# Fitting a minibinder to a DUF1569 protein

The target is a DUF1569 domain-containing protein from Betaproteobacteria. Its binding site is largely nonpolar, combining a helix near the N-terminus with helical and loop residues farther along the chain.

Target sequence: MTKRRLVLTGLGVSLLTAAGAVTYRKSTVVITSIPEMQAKLASLRLNKLASSSGWQPYKVFVHLAQSIEYSMTGYPEMKPAAFQKTAGSAAFYAFSVAGAMTHNLTEPIPGAPAIAESGDVNAGIDMLIAALQKFENHAGDIKPHFAYGSLSKAEFAQAHVMHIENHLKLIQTTQSVA

We begin with a minibinder of 71 residues that meets this site with two helices and a short tail.

Starting design: GPSVLDYLLAFADLVLFNTISVILQYKRDNDDKGNDDVDKEAKEALEEAFRIHRKMVRAAYAFYDIKQSIA

Modelled complex:
Amino acid sequence: MTKRRLVLTGLGVSLLTAAGAVTYRKSTVVITSIPEMQAKLASLRLNKLASSSGWQPYKVFVHLAQSIEYSMTGYPEMKPAAFQKTAGSAAFYAFSVAGAMTHNLTEPIPGAPAIAESGDVNAGIDMLIAALQKFENHAGDIKPHFAYGSLSKAEFAQAHVMHIENHLKLIQTTQSVA
Amino acid sequence: GPSVLDYLLAFADLVLFNTISVILQYKRDNDDKGNDDVDKEAKEALEEAFRIHRKMVRAAYAFYDIKQSIA
Repeated sequence: MTKRRLVLTGLGVSLLTAAGAVTYRKSTVVITSIPEMQAKLASLRLNKLASSSGWQPYKVFVHLAQSIEYSMTGYPEMKPAAFQKTAGSAAFYAFSVAGAMTHNLTEPIPGAPAIAESGDVNAGIDMLIAALQKFENHAGDIKPHFAYGSLSKAEFAQAHVMHIENHLKLIQTTQSVA
Repeated sequence: GPSVLDYLLAFADLVLFNTISVILQYKRDNDDKGNDDVDKEAKEALEEAFRIHRKMVRAAYAFYDIKQSIA
């Protein structure tokens, strides 16, 4: 009895401490807005881009645009409902508290058509900017995310920006074109 | 910046630290003659606290592996 009481007390104090820390973190975290992200992406058109990932910049931008389009039209393959309600929801919550995603940067959207390995990078950037604008203007239903399940439009906006920023970590400007 | 894994491991350490603190307070509050039961219970609680910590660390790594599959 005493051992169990002592351990449960330590856990209880820890949960209260963590809940306070998480509440504070979530109230202070700042996630880039969609207009701010569009401006950041537009600024990349002035530069020659390289990628440290296994995907060239064109494929990264098209992949990101695909993900945004599917939030409005529906993802082609969904993870099981049990996964969405448990691991998927937990992952999204953790990302939203951290204000950033950490995920595999060369994993395609399940069931999505293949993307060309290279192409016009500026066209890819413009496609992504346009997908973000379409999402902002979208008045209809938002479709469930393939892993996270149902998200509000505000939550999905954060997911899109965090997804883009995680991929952008591995895209470098090598020189300005302008 | 710290990753989600870093936060999960920090929470595992927080649980261990707070549990040790609770156990030490228990020993301090019950530091009377005939303390063999108190010492035994404190020792058993410490062993349980470390067992839980190992489980939490394993769970943190398992969760990390799951979130790596999001494109």

All structures and binding effects here are computed rather than measured. Each variant is made from, and compared with, the best design so far.

## 1. I23V

Problem: Is I23V bad news for binding?

Solution: No, the predicted news is neutral. Binder Ile23, in helix 1, rests against target Leu6, and valine still reaches it, although binder Glu48 loses contact with target Lys3. Isoleucine's extra carbon seems dispensable, but with nothing gained we keep the starting design.

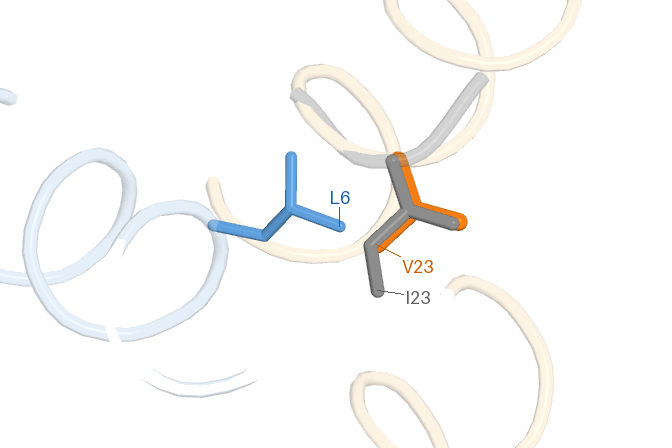
I23V beside target Leu6, with the old side chain in gray, the new one in orange and the target residue in blue. Throughout, dashed lines are the polar contacts of just the one model drawn; the discussion ignores those that don't recur across predictions.

## 2. I66Y

Problem: What is the verdict on I66Y?

Solution: Neutral, by prediction. Binder Ile66, in helix 2, lies against target Phe83 and Ala87, whereas the larger tyrosine finds no lasting partner. Binder Val4 also leaves target Ala94 and Phe95, and binder Glu48 leaves target Lys3. The contacts do not explain why these losses are tolerated. Ile66 stays.

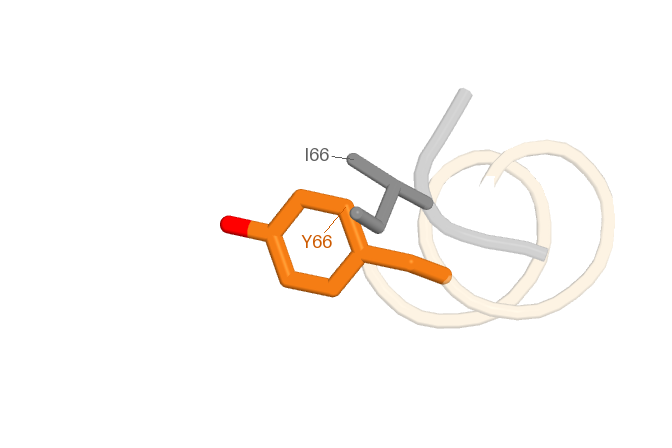
I66Y, with the old binder laid onto the new pose and no target residue near enough to draw.

## 3. V15P

Problem: Does V15P favour binding or disfavour it?

Solution: It is predicted to disfavour it. Binder Val15 nestles against target Leu11 and Ser14, while the proline variant cannot be reliably placed on the target. Proline lacks the backbone NH that a helix needs for hydrogen bonding, so it probably distorts the middle of helix 1. We keep valine.

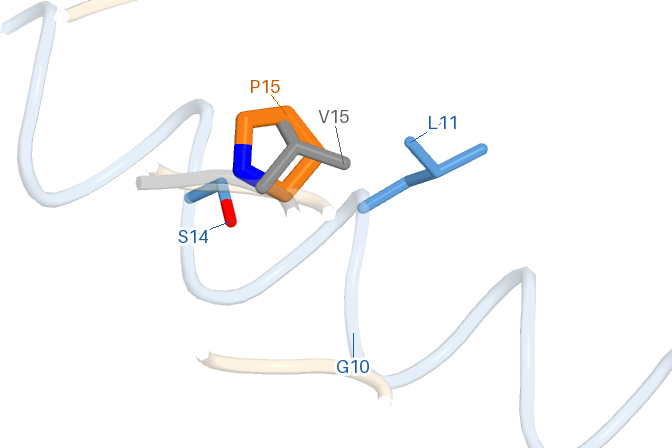
V15P with target Gly10, Leu11 and Ser14.

## 4. V4L

Problem: True or false: V4L weakens binding to the target.

Solution: False; modelled binding barely shifts. Binder Val4, early in helix 1, touches target Ala94 and Phe95, and leucine retains only Ala94. Another nonpolar side chain apparently serves about as well despite its different shape. The change is not carried forward.

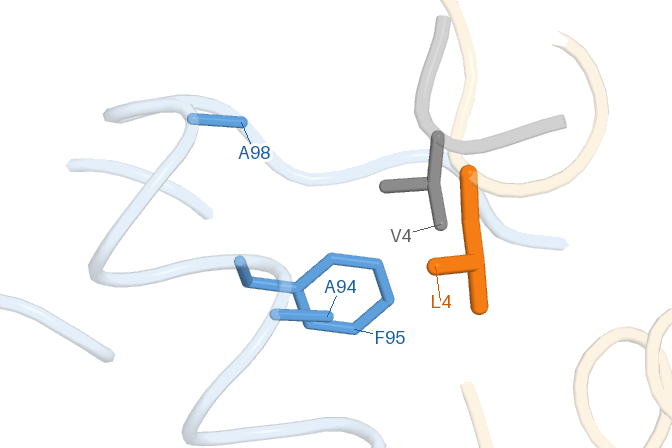
V4L with target Ala94, Phe95 and Ala98.

## 5. Q68A

Problem: Is there any binding benefit from Q68A?

Solution: No benefit and no harm are predicted. Binder Gln68, late in helix 2, only grazes target loop residues Thr102, His103, Asn104 and Glu107; alanine just brushes Asn104. Binder Lys67 also loses its hydrogen bond to the backbone of target Thr102. These polar interactions seem to contribute little here, and the starting design stands.

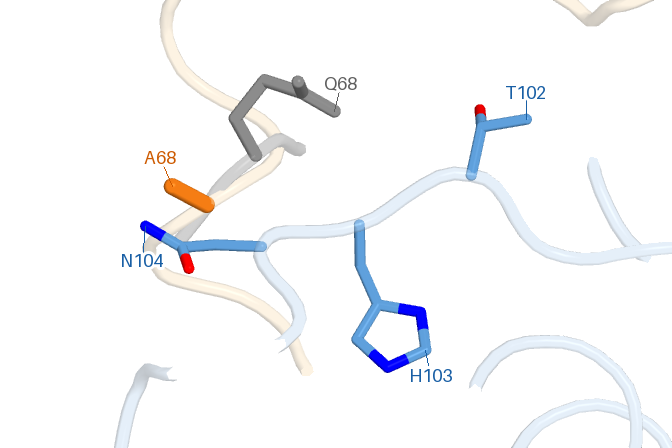
Q68A with target Thr102, His103 and Asn104.

## 6. Y64N

Problem: Does Y64N spell bad news for binding?

Solution: No, good news: predicted binding rises. Neither tyrosine nor asparagine at this helix 2 position keeps in consistent touch with the target. Elsewhere, binder Gln68 gains packing against target His103, while binder Asn18 loses it with target Val13. The effect looks indirect: perhaps removing the bulky ring lets the helix settle differently. Y64N is carried forward in the best design so far.

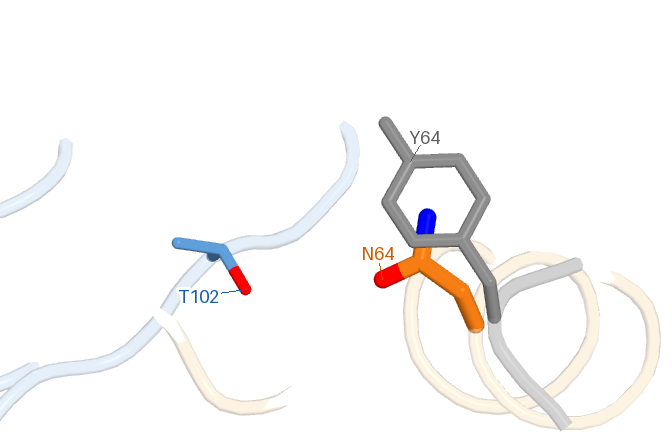
Y64N with target Thr102.

## 7. A45W

Problem: Your verdict on A45W?

Solution: Severely detrimental, in the prediction. Binder Ala45, in helix 2, fits against target Lys3 and Leu6, and with tryptophan no dependable arrangement of the complex emerges. A space that suits a methyl group probably cannot hold an indole ring without pushing the helices apart. Alanine stays.

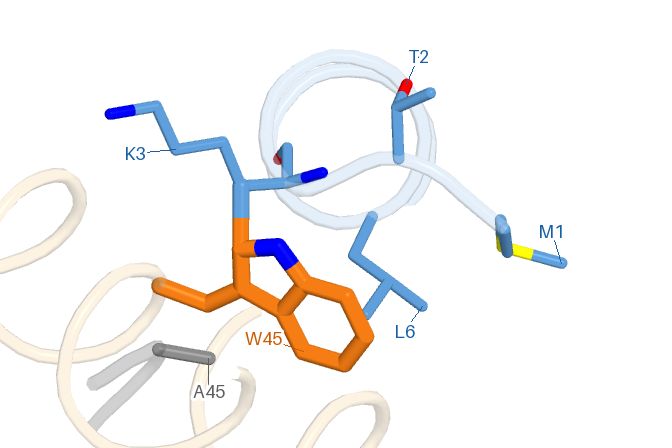
A45W with target Met1, Thr2, Lys3 and Leu6.

## 8. I70A

Problem: Is binding favoured or disfavoured by I70A?

Solution: Neither, the computation suggests. Binder Ile70, in the tail, leans on target Phe83, Ala147 and Tyr148. Alanine gives up that packing, but its backbone forms a hydrogen bond to Tyr148, which may offset the lost nonpolar contact. We retain isoleucine.

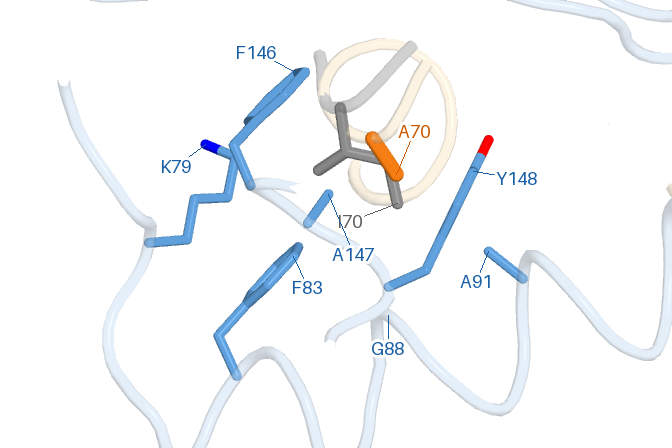
I70A amid target residues including Phe83, Phe146, Ala147 and Tyr148.

## 9. D39K

Problem: True or false: D39K makes the design a weaker binder.

Solution: False; its expected binding hardly moves. Binder position 39 lies in helix 2, where neither aspartate nor lysine has a stable target partner. Reversing the charge probably matters little because it happens outside the interface. Asp39 remains.

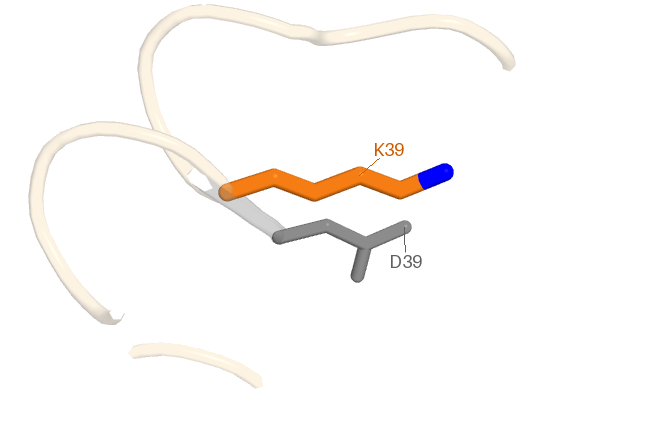
D39K, with no target residue close enough to be shown.

## 10. V4Q

Problem: Does V4Q bring any binding benefit?

Solution: None. It is a predicted liability. Binder Val4 contacts target Ala94 and Phe95, but glutamine keeps only Ala94, and binder Lys67 loses its hydrogen bond to the target's Thr102 backbone. Each loss was tolerated earlier, in V4L and Q68A respectively. The cost may therefore come from their combination, or from setting a polar amide against a nonpolar patch. Valine stays.

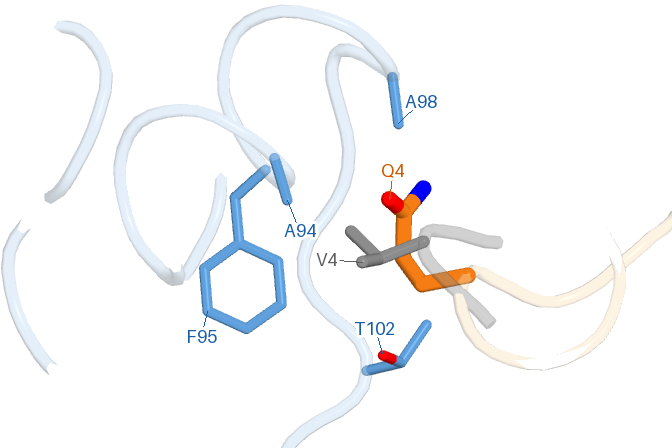
V4Q with target Ala94, Phe95, Ala98 and Thr102.

## 11. I70R

Problem: Is I70R bad news at the interface?

Solution: Yes, modelled binding suffers. Binder Ile70 sits against target Phe83, Ala147 and Tyr148, but the arginine variant's placement is too uncertain to assign contacts. Since alanine is tolerated, losing isoleucine is unlikely to be the whole reason. More plausibly, a long, charged side chain is ill suited to this largely nonpolar patch. We discard the change.

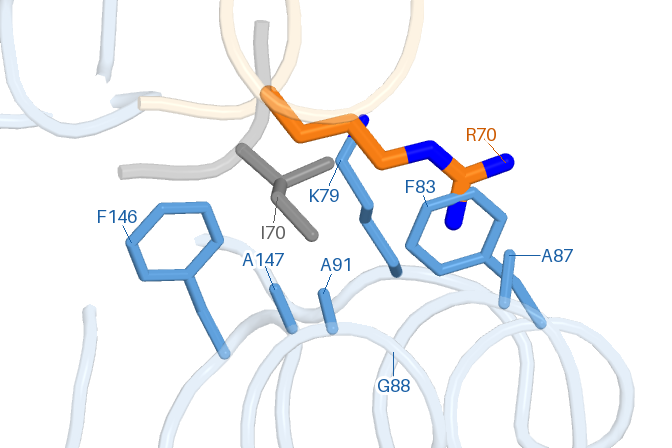
I70R laid onto the earlier design's pose, with target residues including Lys79, Phe83, Phe146 and Ala147.

## 12. K67I

Problem: What verdict does K67I receive?

Solution: Strongly beneficial, by prediction. Binder Lys67, in helix 2, touches target Phe95 and hydrogen-bonds to target Thr102, including its backbone. Isoleucine gives up the hydrogen bonding, keeps Phe95 and adds target Ala91. Covering this nonpolar surface with a branched hydrocarbon likely outweighs polar bonds for which water competes. K67I joins Y64N in the best design so far.

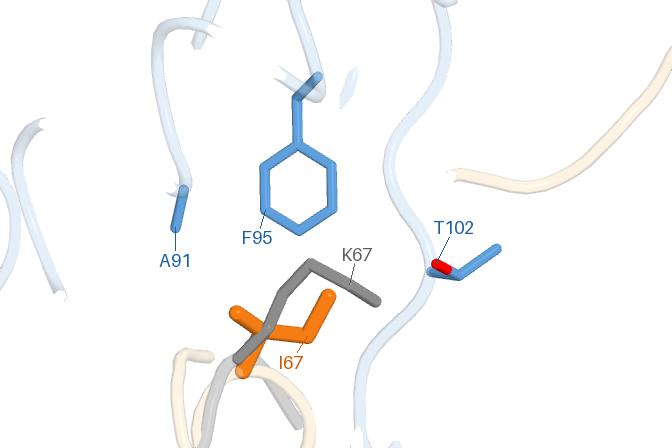
K67I with target Ala91, Phe95 and Thr102.

## 13. I23V

Problem: With Y64N/K67I in place, does I23V favour binding or disfavour it?

Solution: Neither, it seems from the prediction. Valine again preserves binder Ile23's contact with target Leu6, while target Lys3 now meets binder Glu44 instead of Glu48. Either branched side chain appears adequate in both backgrounds, and we keep isoleucine.

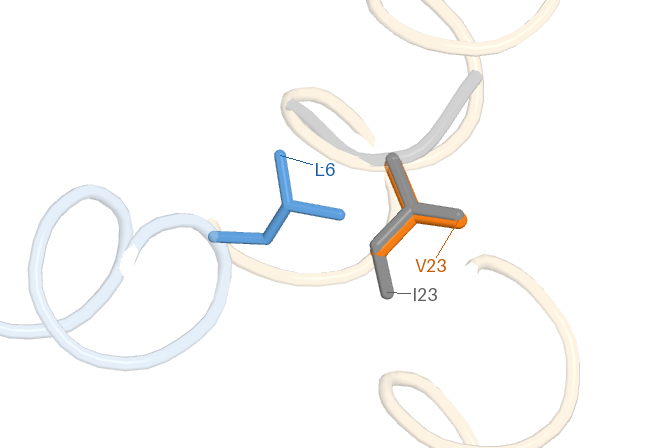
I23V with target Leu6.

## 14. V15A

Problem: True or false: V15A loosens the binder's hold on the target.

Solution: False; computed binding stays about level. Alanine only skims target Leu11 and Ser14, where binder Val15 fits closely, but binder Ile52 now reaches Leu11 and may compensate. Alanine suits helices, so this supports the idea that proline's problem lies in the backbone. Val15 is retained.

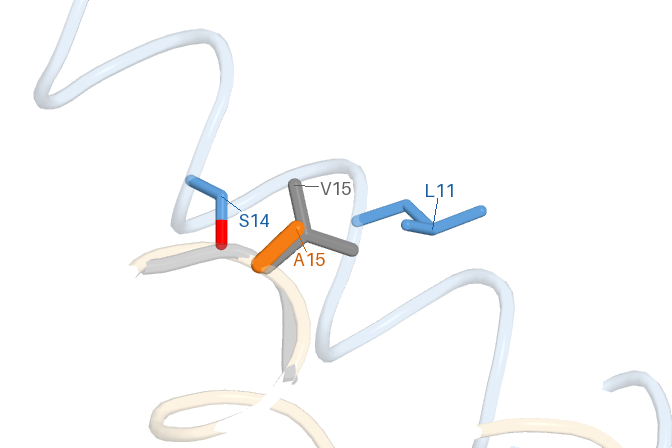
V15A with target Leu11 and Ser14.

## 15. A49R

Problem: Any binding benefit from A49R?

Solution: None. It is predicted to be a serious liability. Binder Ala49, in helix 2, makes only glancing contact with target Val7, as does arginine, and binder Ser3 gains contact with target Thr102. These contacts do not explain so large a drop. Arginine's bulk or charge might disturb how the binder's own helices fit together. Alanine stays.

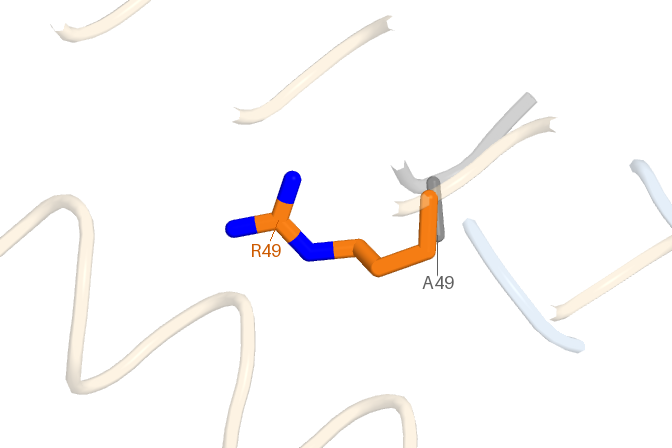
A49R, with no target residue near enough to appear.

## What this target wants from a binder

The best design overall is Y64N/K67I. It is predicted to bind far better than the starting design, and its interface is modelled with confidence.

Final design: GPSVLDYLLAFADLVLFNTISVILQYKRDNDDKGNDDVDKEAKEALEEAFRIHRKMVRAAYAFNDIIQSIA

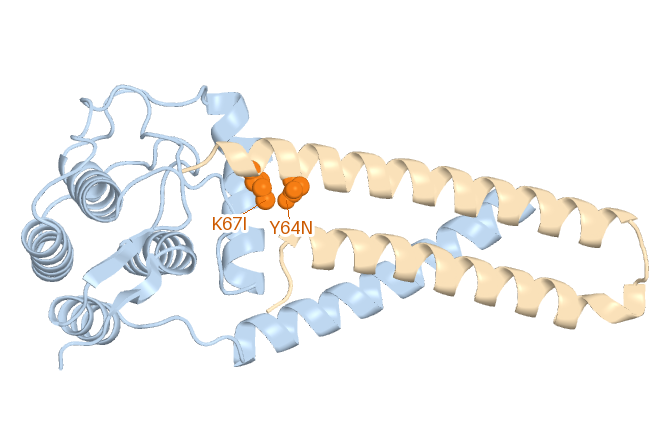
The whole final complex, with the target in pale blue, the binder in pale orange and the Y64N/K67I side chains as orange spheres.

The predictions favour a mostly nonpolar face along the target's N-terminal helix. Binder Phe11, Leu14, Val15, Thr19, Val22, Ile23 and Tyr26 supply it, supported by Glu41, Ala45 and Glu48 in helix 2. Binder Asn18 and the backbone of Leu14 hydrogen-bond to target Ser14.

Around target Phe83, Ala91 and Phe95, they favour hydrophobic side chains, provided by binder Val4, Phe63, Ile66, Ile67 and Ile70. Isoleucine in place of lysine at 67 gives the largest predicted gain, and asparagine at 64 helps, apparently indirectly. The binder also tolerates leucine at 4, valine at 23, tyrosine at 66, and alanine at 15 or 70, each tried separately.

The predictions argue against proline at binder position 15, glutamine at 4 and arginine at 70. Above all, they favour keeping the small alanines at 45 and 49, where tryptophan and arginine respectively bring the largest predicted losses.